Biochemist: This site on the HNH endonuclease mixes exposed aromatic and aliphatic side chains with arginines and lysines, so a binder has to cover greasy surface without stranding charges away from water. We begin with a helical minibinder.

Target: MDTCLKCGGTFKIEDLCKDSRDRRGYRRRCHPCQAAMTKEANRNSDRDSNVTNRKKRDLIREAKSVPCADCGNKFPYYVMDLDHLPEYEKKFQLGKYLQHKLIDIEEELKKCEAVCANCHRFRTHNRGYKIRE

Starting binder: QSLPDVAKELEREYGEEAEKLFDSDEDEMIKAMVRLYKRFVKKHPEFKKMLEEDPDKFLDELARKRDPDAMFLLTLIMRIMNQ

The predicted pose of the binder on its target:
Amino acid sequence: MDTCLKCGGTFKIEDLCKDSRDRRGYRRRCHPCQAAMTKEANRNSDRDSNVTNRKKRDLIREAKSVPCADCGNKFPYYVMDLDHLPEYEKKFQLGKYLQHKLIDIEEELKKCEAVCANCHRFRTHNRGYKIRE
Amino acid sequence: QSLPDVAKELEREYGEEAEKLFDSDEDEMIKAMVRLYKRFVKKHPEFKKMLEEDPDKFLDELARKRDPDAMFLLTLIMRIMNQ
Repeated sequence: MDTCLKCGGTFKIEDLCKDSRDRRGYRRRCHPCQAAMTKEANRNSDRDSNVTNRKKRDLIREAKSVPCADCGNKFPYYVMDLDHLPEYEKKFQLGKYLQHKLIDIEEELKKCEAVCANCHRFRTHNRGYKIRE
Repeated sequence: QSLPDVAKELEREYGEEAEKLFDSDEDEMIKAMVRLYKRFVKKHPEFKKMLEEDPDKFLDELARKRDPDAMFLLTLIMRIMNQ
């Protein structure tokens, strides 16, 4: 027998949540209280942001699923970068897209070209190369 | 070796990890970059000195190397720098 620290009730050890990290093998929390705490945590978490974040990730992945603007080769999306075109005003870095609304990401994407990491590095180097040499 | 051929080798060797890292947070991506860097400089010790002396040259030479490890390392570095 041991107590649930959340509700104060006394329970058999098999009725308390298992916890292999604990020296006793269980935590002092009954299953109903754990379920209530999980439900409260899920309600306080932004469930819409999880779905929205997946939509944001899909939008960025799709934007990277085109041939490189510089070399013309088609690469896996994860080697592609979104390079902001200098003629457009940059409102935010697309690397931080999860911090922004879907509509704002869509608008910012119109200011970018997809380039592979190799070509992106050469674009960045060429823009700053004159200063170094 | 062409960049598309290098990317196919990268996809074969790292594709599953790369897709998981695309969905991961910055801490996991940095850990992956450090692991890859350590393996890379074991095979290519000249790059360790190059990074210490001239980080811009280090990145440029990664981009020129036409090697799947170099391409994936550059990909991770550029992603972290642009976050």

Structural biologist: Every structure, and every gain, loss or tie in binding, is a computational estimate, not a measurement. Each round is compared with the baseline, the best design so far.

Biochemist: If a variant with Leu10Tyr, Glu19His and Phe22Leu were built, would it be predicted to bind better than the baseline?

Structural biologist: It is predicted to fall far short. These helix 1 residues originally touch target Val79, Tyr78, Tyr77, Ile60 and Arg61. The variant cannot be placed reliably, so its contacts offer no culprit.

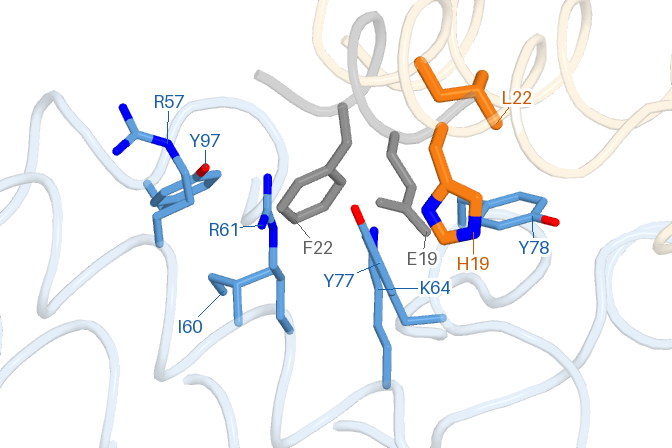
Phe22Leu and Glu19His near target Arg61, Tyr77 and Tyr78, with old side chains gray, new ones orange and target residues blue. Throughout, dashed lines are the polar contacts of just the one model drawn; a bond that most other predictions lack is treated as absent in the text.

Biochemist: What happens to binding with Ala63Val and Met71Ala?

Structural biologist: It likely drops sharply. Ala63, in helix 4, sits against target Asn118 and Phe122, while Met71 only grazes Asn118. Branched valine may crowd that spot, but no trustworthy complex emerges to check.

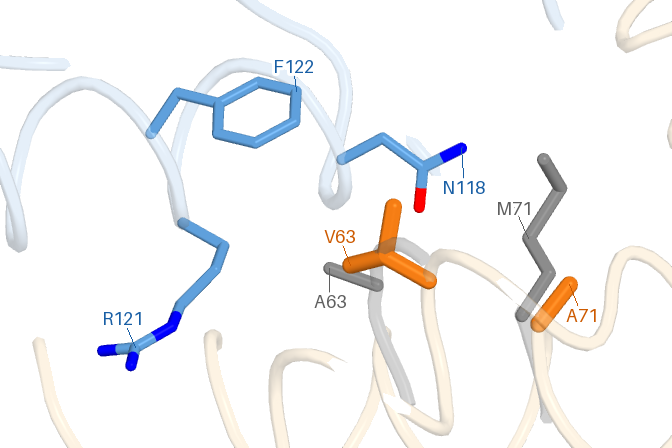
Ala63Val and Met71Ala with target Asn118, Arg121 and Phe122.

Biochemist: Could Asp69Glu and Asn82Gln give a tighter hold?

Structural biologist: Yes, the predicted hold tightens, and both edits enter the baseline. Each lengthens a helix 5 side chain, yet position 69 still has no lasting contact and 82 still just brushes target Gln93 and His120. Elsewhere, binder Met71 reaches target Phe75 as Pro4 leaves it. The cause remains unclear.

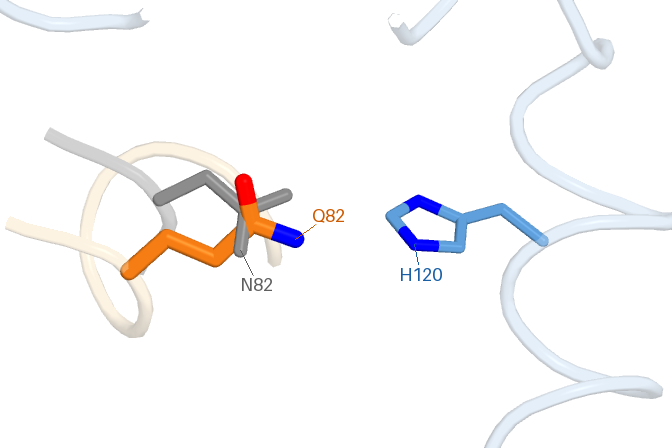
Asn82Gln beside target His120.

Biochemist: Would Ala7Gly with Leu10Phe beat the new baseline?

Structural biologist: Probably not; it would trail badly. Glycine gives up most of alanine's contact with target Phe75. Phenylalanine keeps target Val79, but loses Pro76 and a backbone hydrogen bond to Tyr78. The larger ring may shift helix 1, though neither edit is isolated.

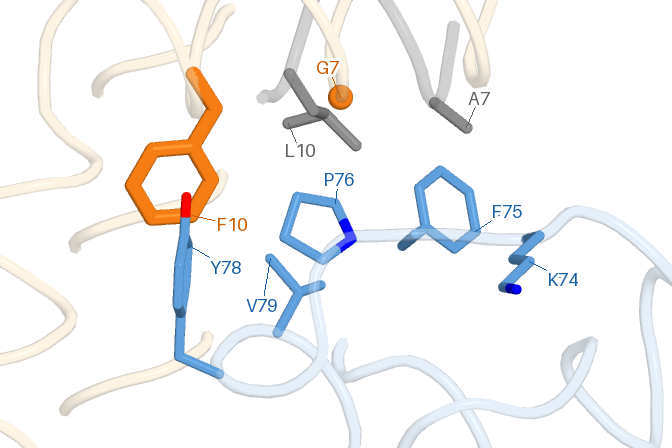
Leu10Phe and Ala7Gly with target Phe75, Pro76, Tyr78 and Val79.

Biochemist: What do Pro4Ala, Ala7Gly and Phe22Tyr do to binding?

Structural biologist: It likely rises, and all three carry forward. Ala4 and Gly7 only skim the target. Tyr22 keeps target Tyr77, trades Arg57 for Tyr78 and hydrogen-bonds to Lys64, while binder Asp23 forms a salt bridge with Arg61. A hydroxyl-tipped ring plausibly suits this aromatic, basic patch, though the credit is shared. Gly7's presence here also casts suspicion on the earlier Phe10.

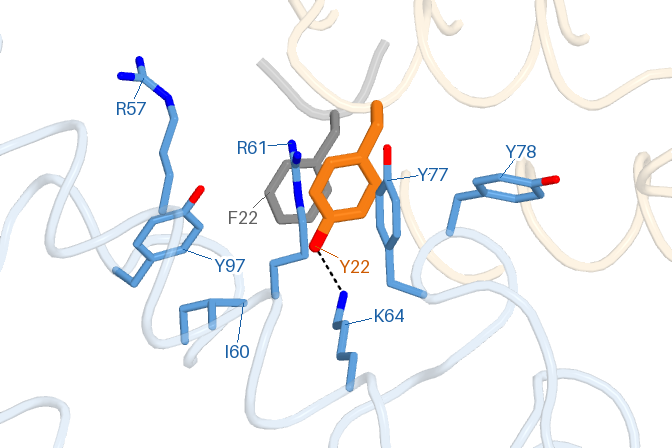
Phe22Tyr among target Arg61, Lys64, Tyr77 and Tyr78.

Biochemist: Could Leu36Val strengthen the grip?

Structural biologist: No, the modelled grip stays similar, so Leu36 remains. This helix 2 position lies off the interface with either side chain. Binder Gln82 gains a hydrogen bond to target His120, with no apparent benefit.

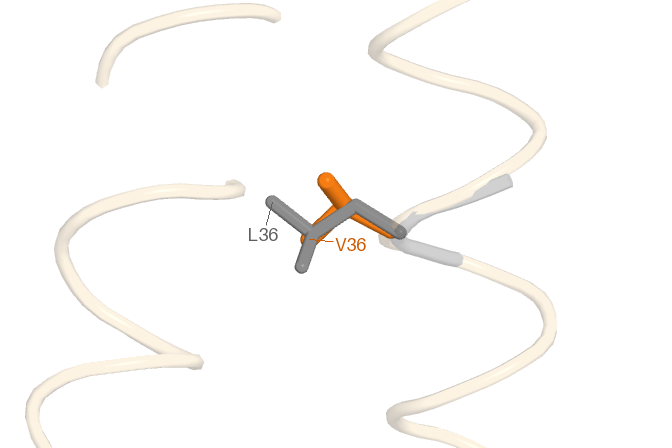
Leu36Val, with no target residue near enough to draw.

Biochemist: Suppose Lys65Phe were made. Would it outperform the baseline?

Structural biologist: Most likely, yes, and it is kept. Neither side chain at this helix 4 position holds onto the target. Gln82 bonds to target His120 again, but that also accompanied the last tie, so the contacts don't explain the gain.

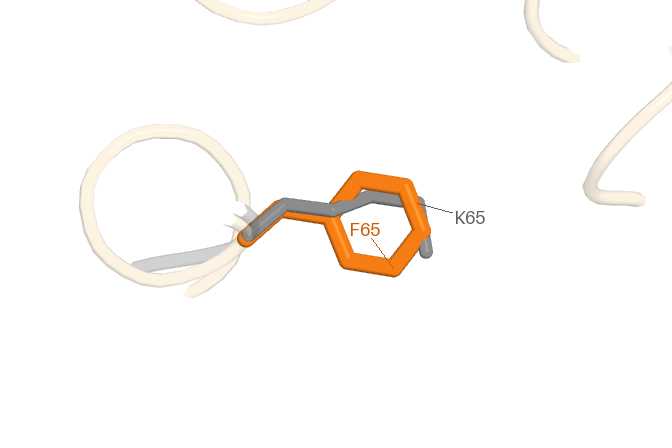
Lys65Phe, with no target residue within drawing range.

Biochemist: How does binding respond to Ala4Ser, Glu11Trp and Asp60Gln?

Structural biologist: It is expected to fall steeply. Ser4 stays peripheral, and Trp11 adds target Tyr78 to its Pro76 contact. In helix 4, Gln60 replaces aspartate's salt bridge to target Arg121 with a hydrogen bond and loses the bond to His125. Either that or tryptophan's bulk could be responsible.

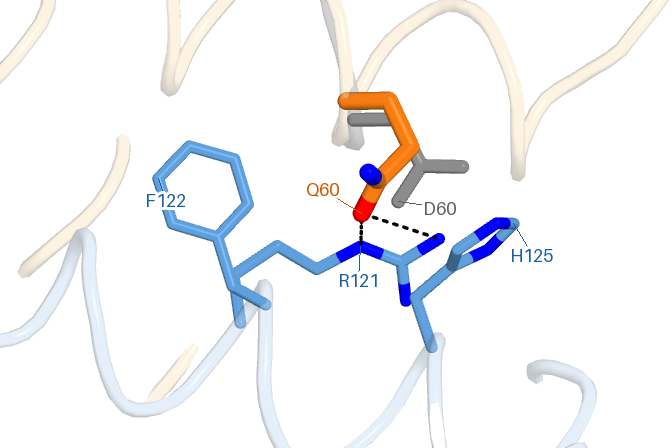
Asp60Gln with target Arg121, Phe122 and His125.

Biochemist: Could Glu19Ser and Ala63Glu tighten the hold?

Structural biologist: No, the computed hold is much looser. Ser19 still touches target Tyr78. Glu63 retains target Asn118 but loses Arg121 and Phe122, and binder Arg64 also leaves Phe122. I suspect a long, charged side chain fits poorly where a methyl nestled.

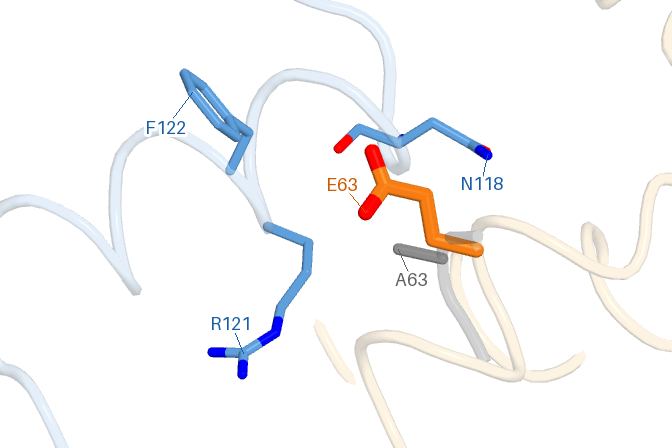
Ala63Glu with target Asn118, Arg121 and Phe122.

Biochemist: Would a Leu3Ala, Gln82Leu variant be expected to bind better?

Structural biologist: Probably not; it would fall short. Leu3, early in helix 1, rests against target Phe75 and Asn118, and alanine loses most of that coverage. Leu82 touches target His120, but its hydrocarbon side chain cannot hydrogen-bond. Either loss may matter.

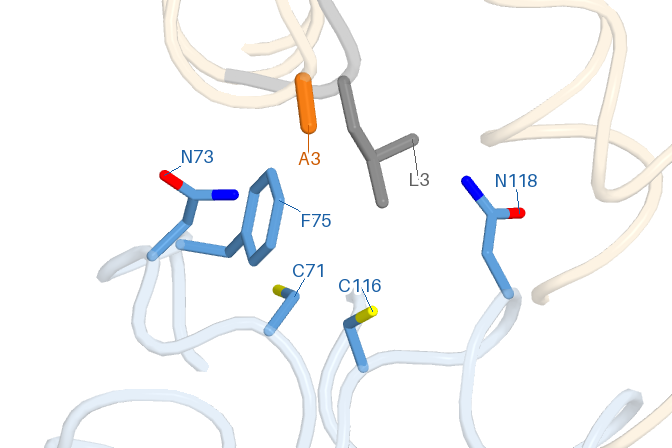
Leu3Ala near target Asn73, Phe75 and Asn118.

Biochemist: Where does binding go with Leu59Phe, Met78Leu and Gln82Thr?

Structural biologist: Far down, in the predictions. Phe59 keeps leucine's partners, target Arg121 and Ile131. In helix 5, Leu78 meets target Ala117 instead of His120 and Arg121, and Thr82 loses the His120 bond. Shorter side chains may simply lack the reach.

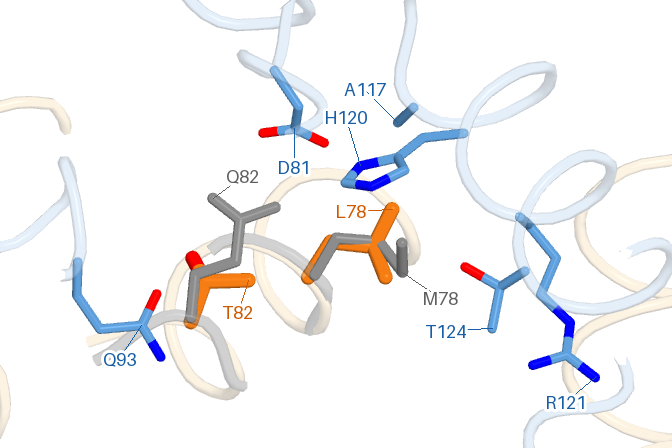
Met78Leu and Gln82Thr with target Gln93, Ala117, His120 and Arg121.

Biochemist: Could Tyr22Pro, Asp56Tyr and Leu74Arg secure a firmer grip?

Structural biologist: No, the predicted grip is far weaker, with no dependable binding arrangement. Proline removes the ring and can disrupt helix 1. Tyrosine removes Asp56's salt bridge to target Arg121, and arginine puts charge where Leu74 meets target Ala117 and Asn118. Any could be costly.

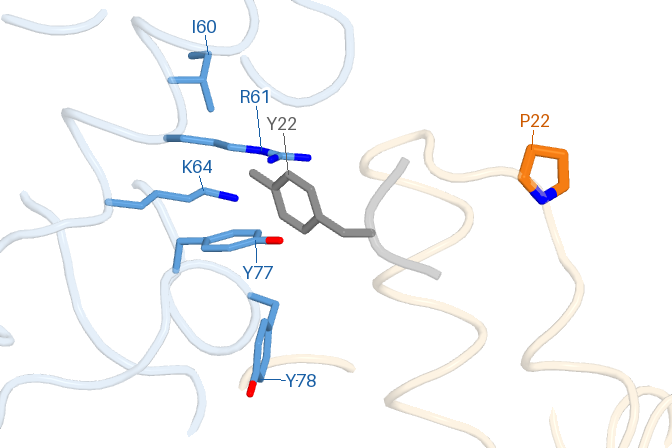
Tyr22Pro laid onto the earlier design's pose, near target Arg61, Lys64, Tyr77 and Tyr78.

Biochemist: If Tyr22Phe and Leu59Met were combined, would they beat the baseline?

Structural biologist: Probably not; they would lag behind. Phe22 keeps the ring contacts but cannot hydrogen-bond to target Lys64. Met59 loses target Ile131, as do binder Pro55 and Asp56. This fits a useful hydroxyl at 22, but the change at 59 could equally explain it.

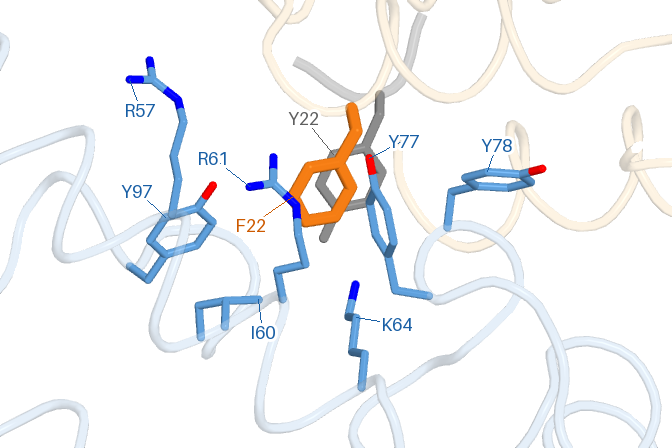
Tyr22Phe among target Arg61, Lys64, Tyr77 and Tyr78.

Biochemist: What happens with Leu59Arg alone?

Structural biologist: Binding likely plunges. Leucine lies against target Arg121 and Ile131, whereas arginine brings positive charge beside Arg121 and abandons Ile131. Binder Pro55 and Asp56 lose Ile131 too. Repulsion and lost nonpolar contact probably both contribute.

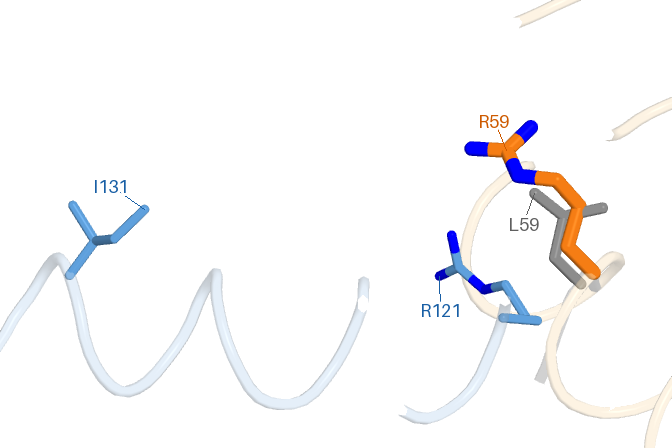
Leu59Arg with target Arg121 and Ile131.

Biochemist: Could Gly15Glu, Asp60Glu and Gln82Asp improve the hold?

Structural biologist: No, it loosens greatly in the model. Glu15, in helix 1, leans on target Tyr78, which binder Glu19 leaves. Glu60 keeps the Arg121 salt bridge but trades target His125 for Phe122, and Asp82 loses His120. Extra acid is apparently no automatic help, even near basic residues.

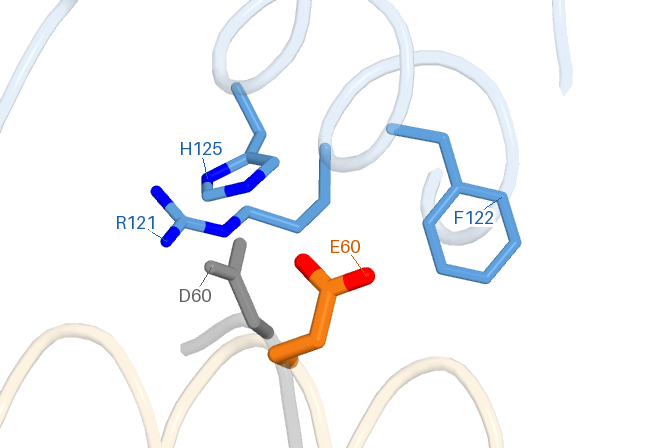
Asp60Glu with target Arg121, Phe122 and His125.

Biochemist: Would Ala63Ser come out ahead?

Structural biologist: Probably not; they would be even, so alanine stays. Serine keeps the backbone hydrogen bond to target Asn118 and the Arg121 contact, though it loses Phe122. Since valine and glutamate both appear in much poorer variants, smallness may be what counts.

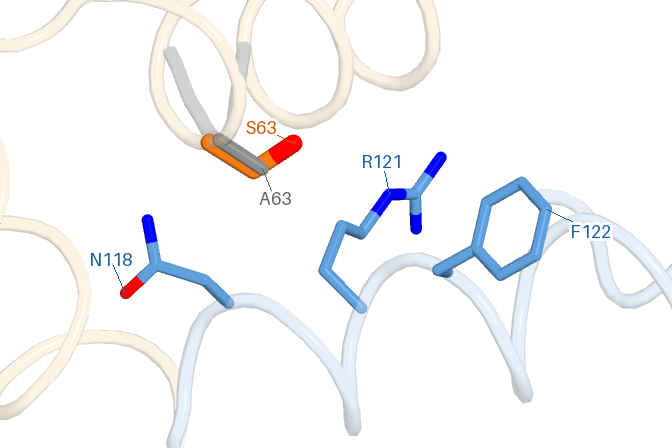
Ala63Ser with target Asn118, Arg121 and Phe122.

Biochemist: What becomes of binding with Asp60Asn?

Structural biologist: It likely stays put, and aspartate is retained. Asparagine gives up the salt bridge but hydrogen-bonds to both target Arg121 and His125. The longer glutamine and glutamate each lost the His125 bond, albeit alongside other edits, so length seems more important than charge.

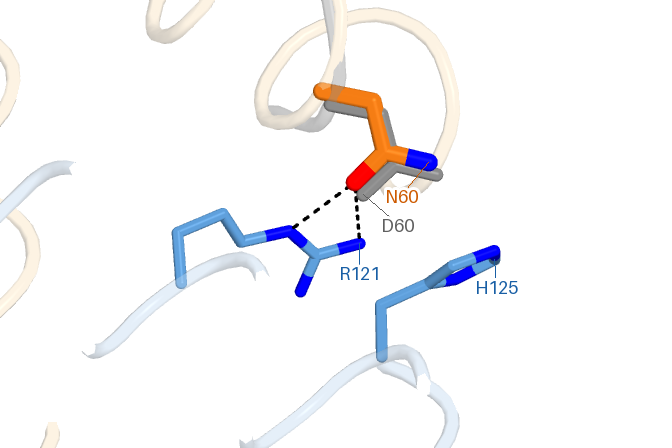
Asp60Asn with target Arg121 and His125.

Biochemist: Which design is best overall?

Structural biologist: The baseline carrying Pro4Ala, Ala7Gly, Phe22Tyr, Lys65Phe, Asp69Glu and Asn82Gln. It is predicted to bind far better than the start, with a confidently modelled interface.

Final binder: QSLADVGKELEREYGEEAEKLYDSDEDEMIKAMVRLYKRFVKKHPEFKKMLEEDPDKFLDELARFRDPEAMFLLTLIMRIMQQ

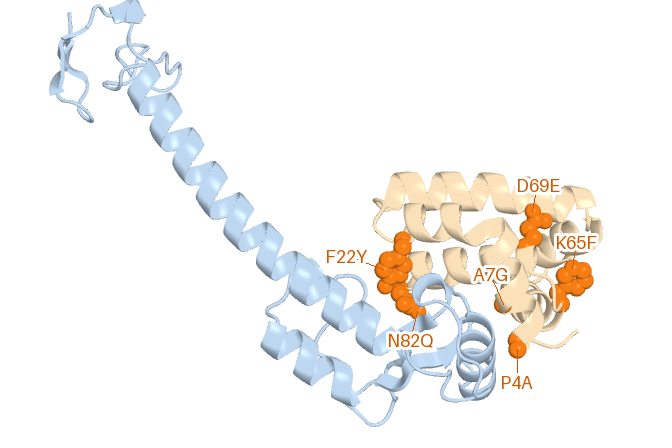
The whole final complex, target pale blue and binder pale orange, with side chains that differ from the start as orange spheres.

Biochemist: So what does this target want from a binder?

Structural biologist: In helix 1, the predictions favor leucines at 3 and 10 against target Phe75 and Val79, and tyrosine at 22 to meet Tyr77, Tyr78 and Lys64, with neighboring Asp23 pairing with Arg61.

Helix 4 surrounds target Arg121. It does best with aspartate at 56, leucine at 59 reaching Ile131, a short aspartate or asparagine at 60 reaching His125, and alanine or serine at 63. In helix 5, Leu74 covers target Ala117 and Asn118, while Met78 and Gln82 reach His120. Phe65 helps for reasons the interface doesn't reveal.

The clearest thing to avoid is positive charge at 59. Less certainly, because those edits came in groups, the predictions disfavor aromatic rings at 10, longer side chains at 60, bulk at 63, and shorter ones at 3, 78 or 82.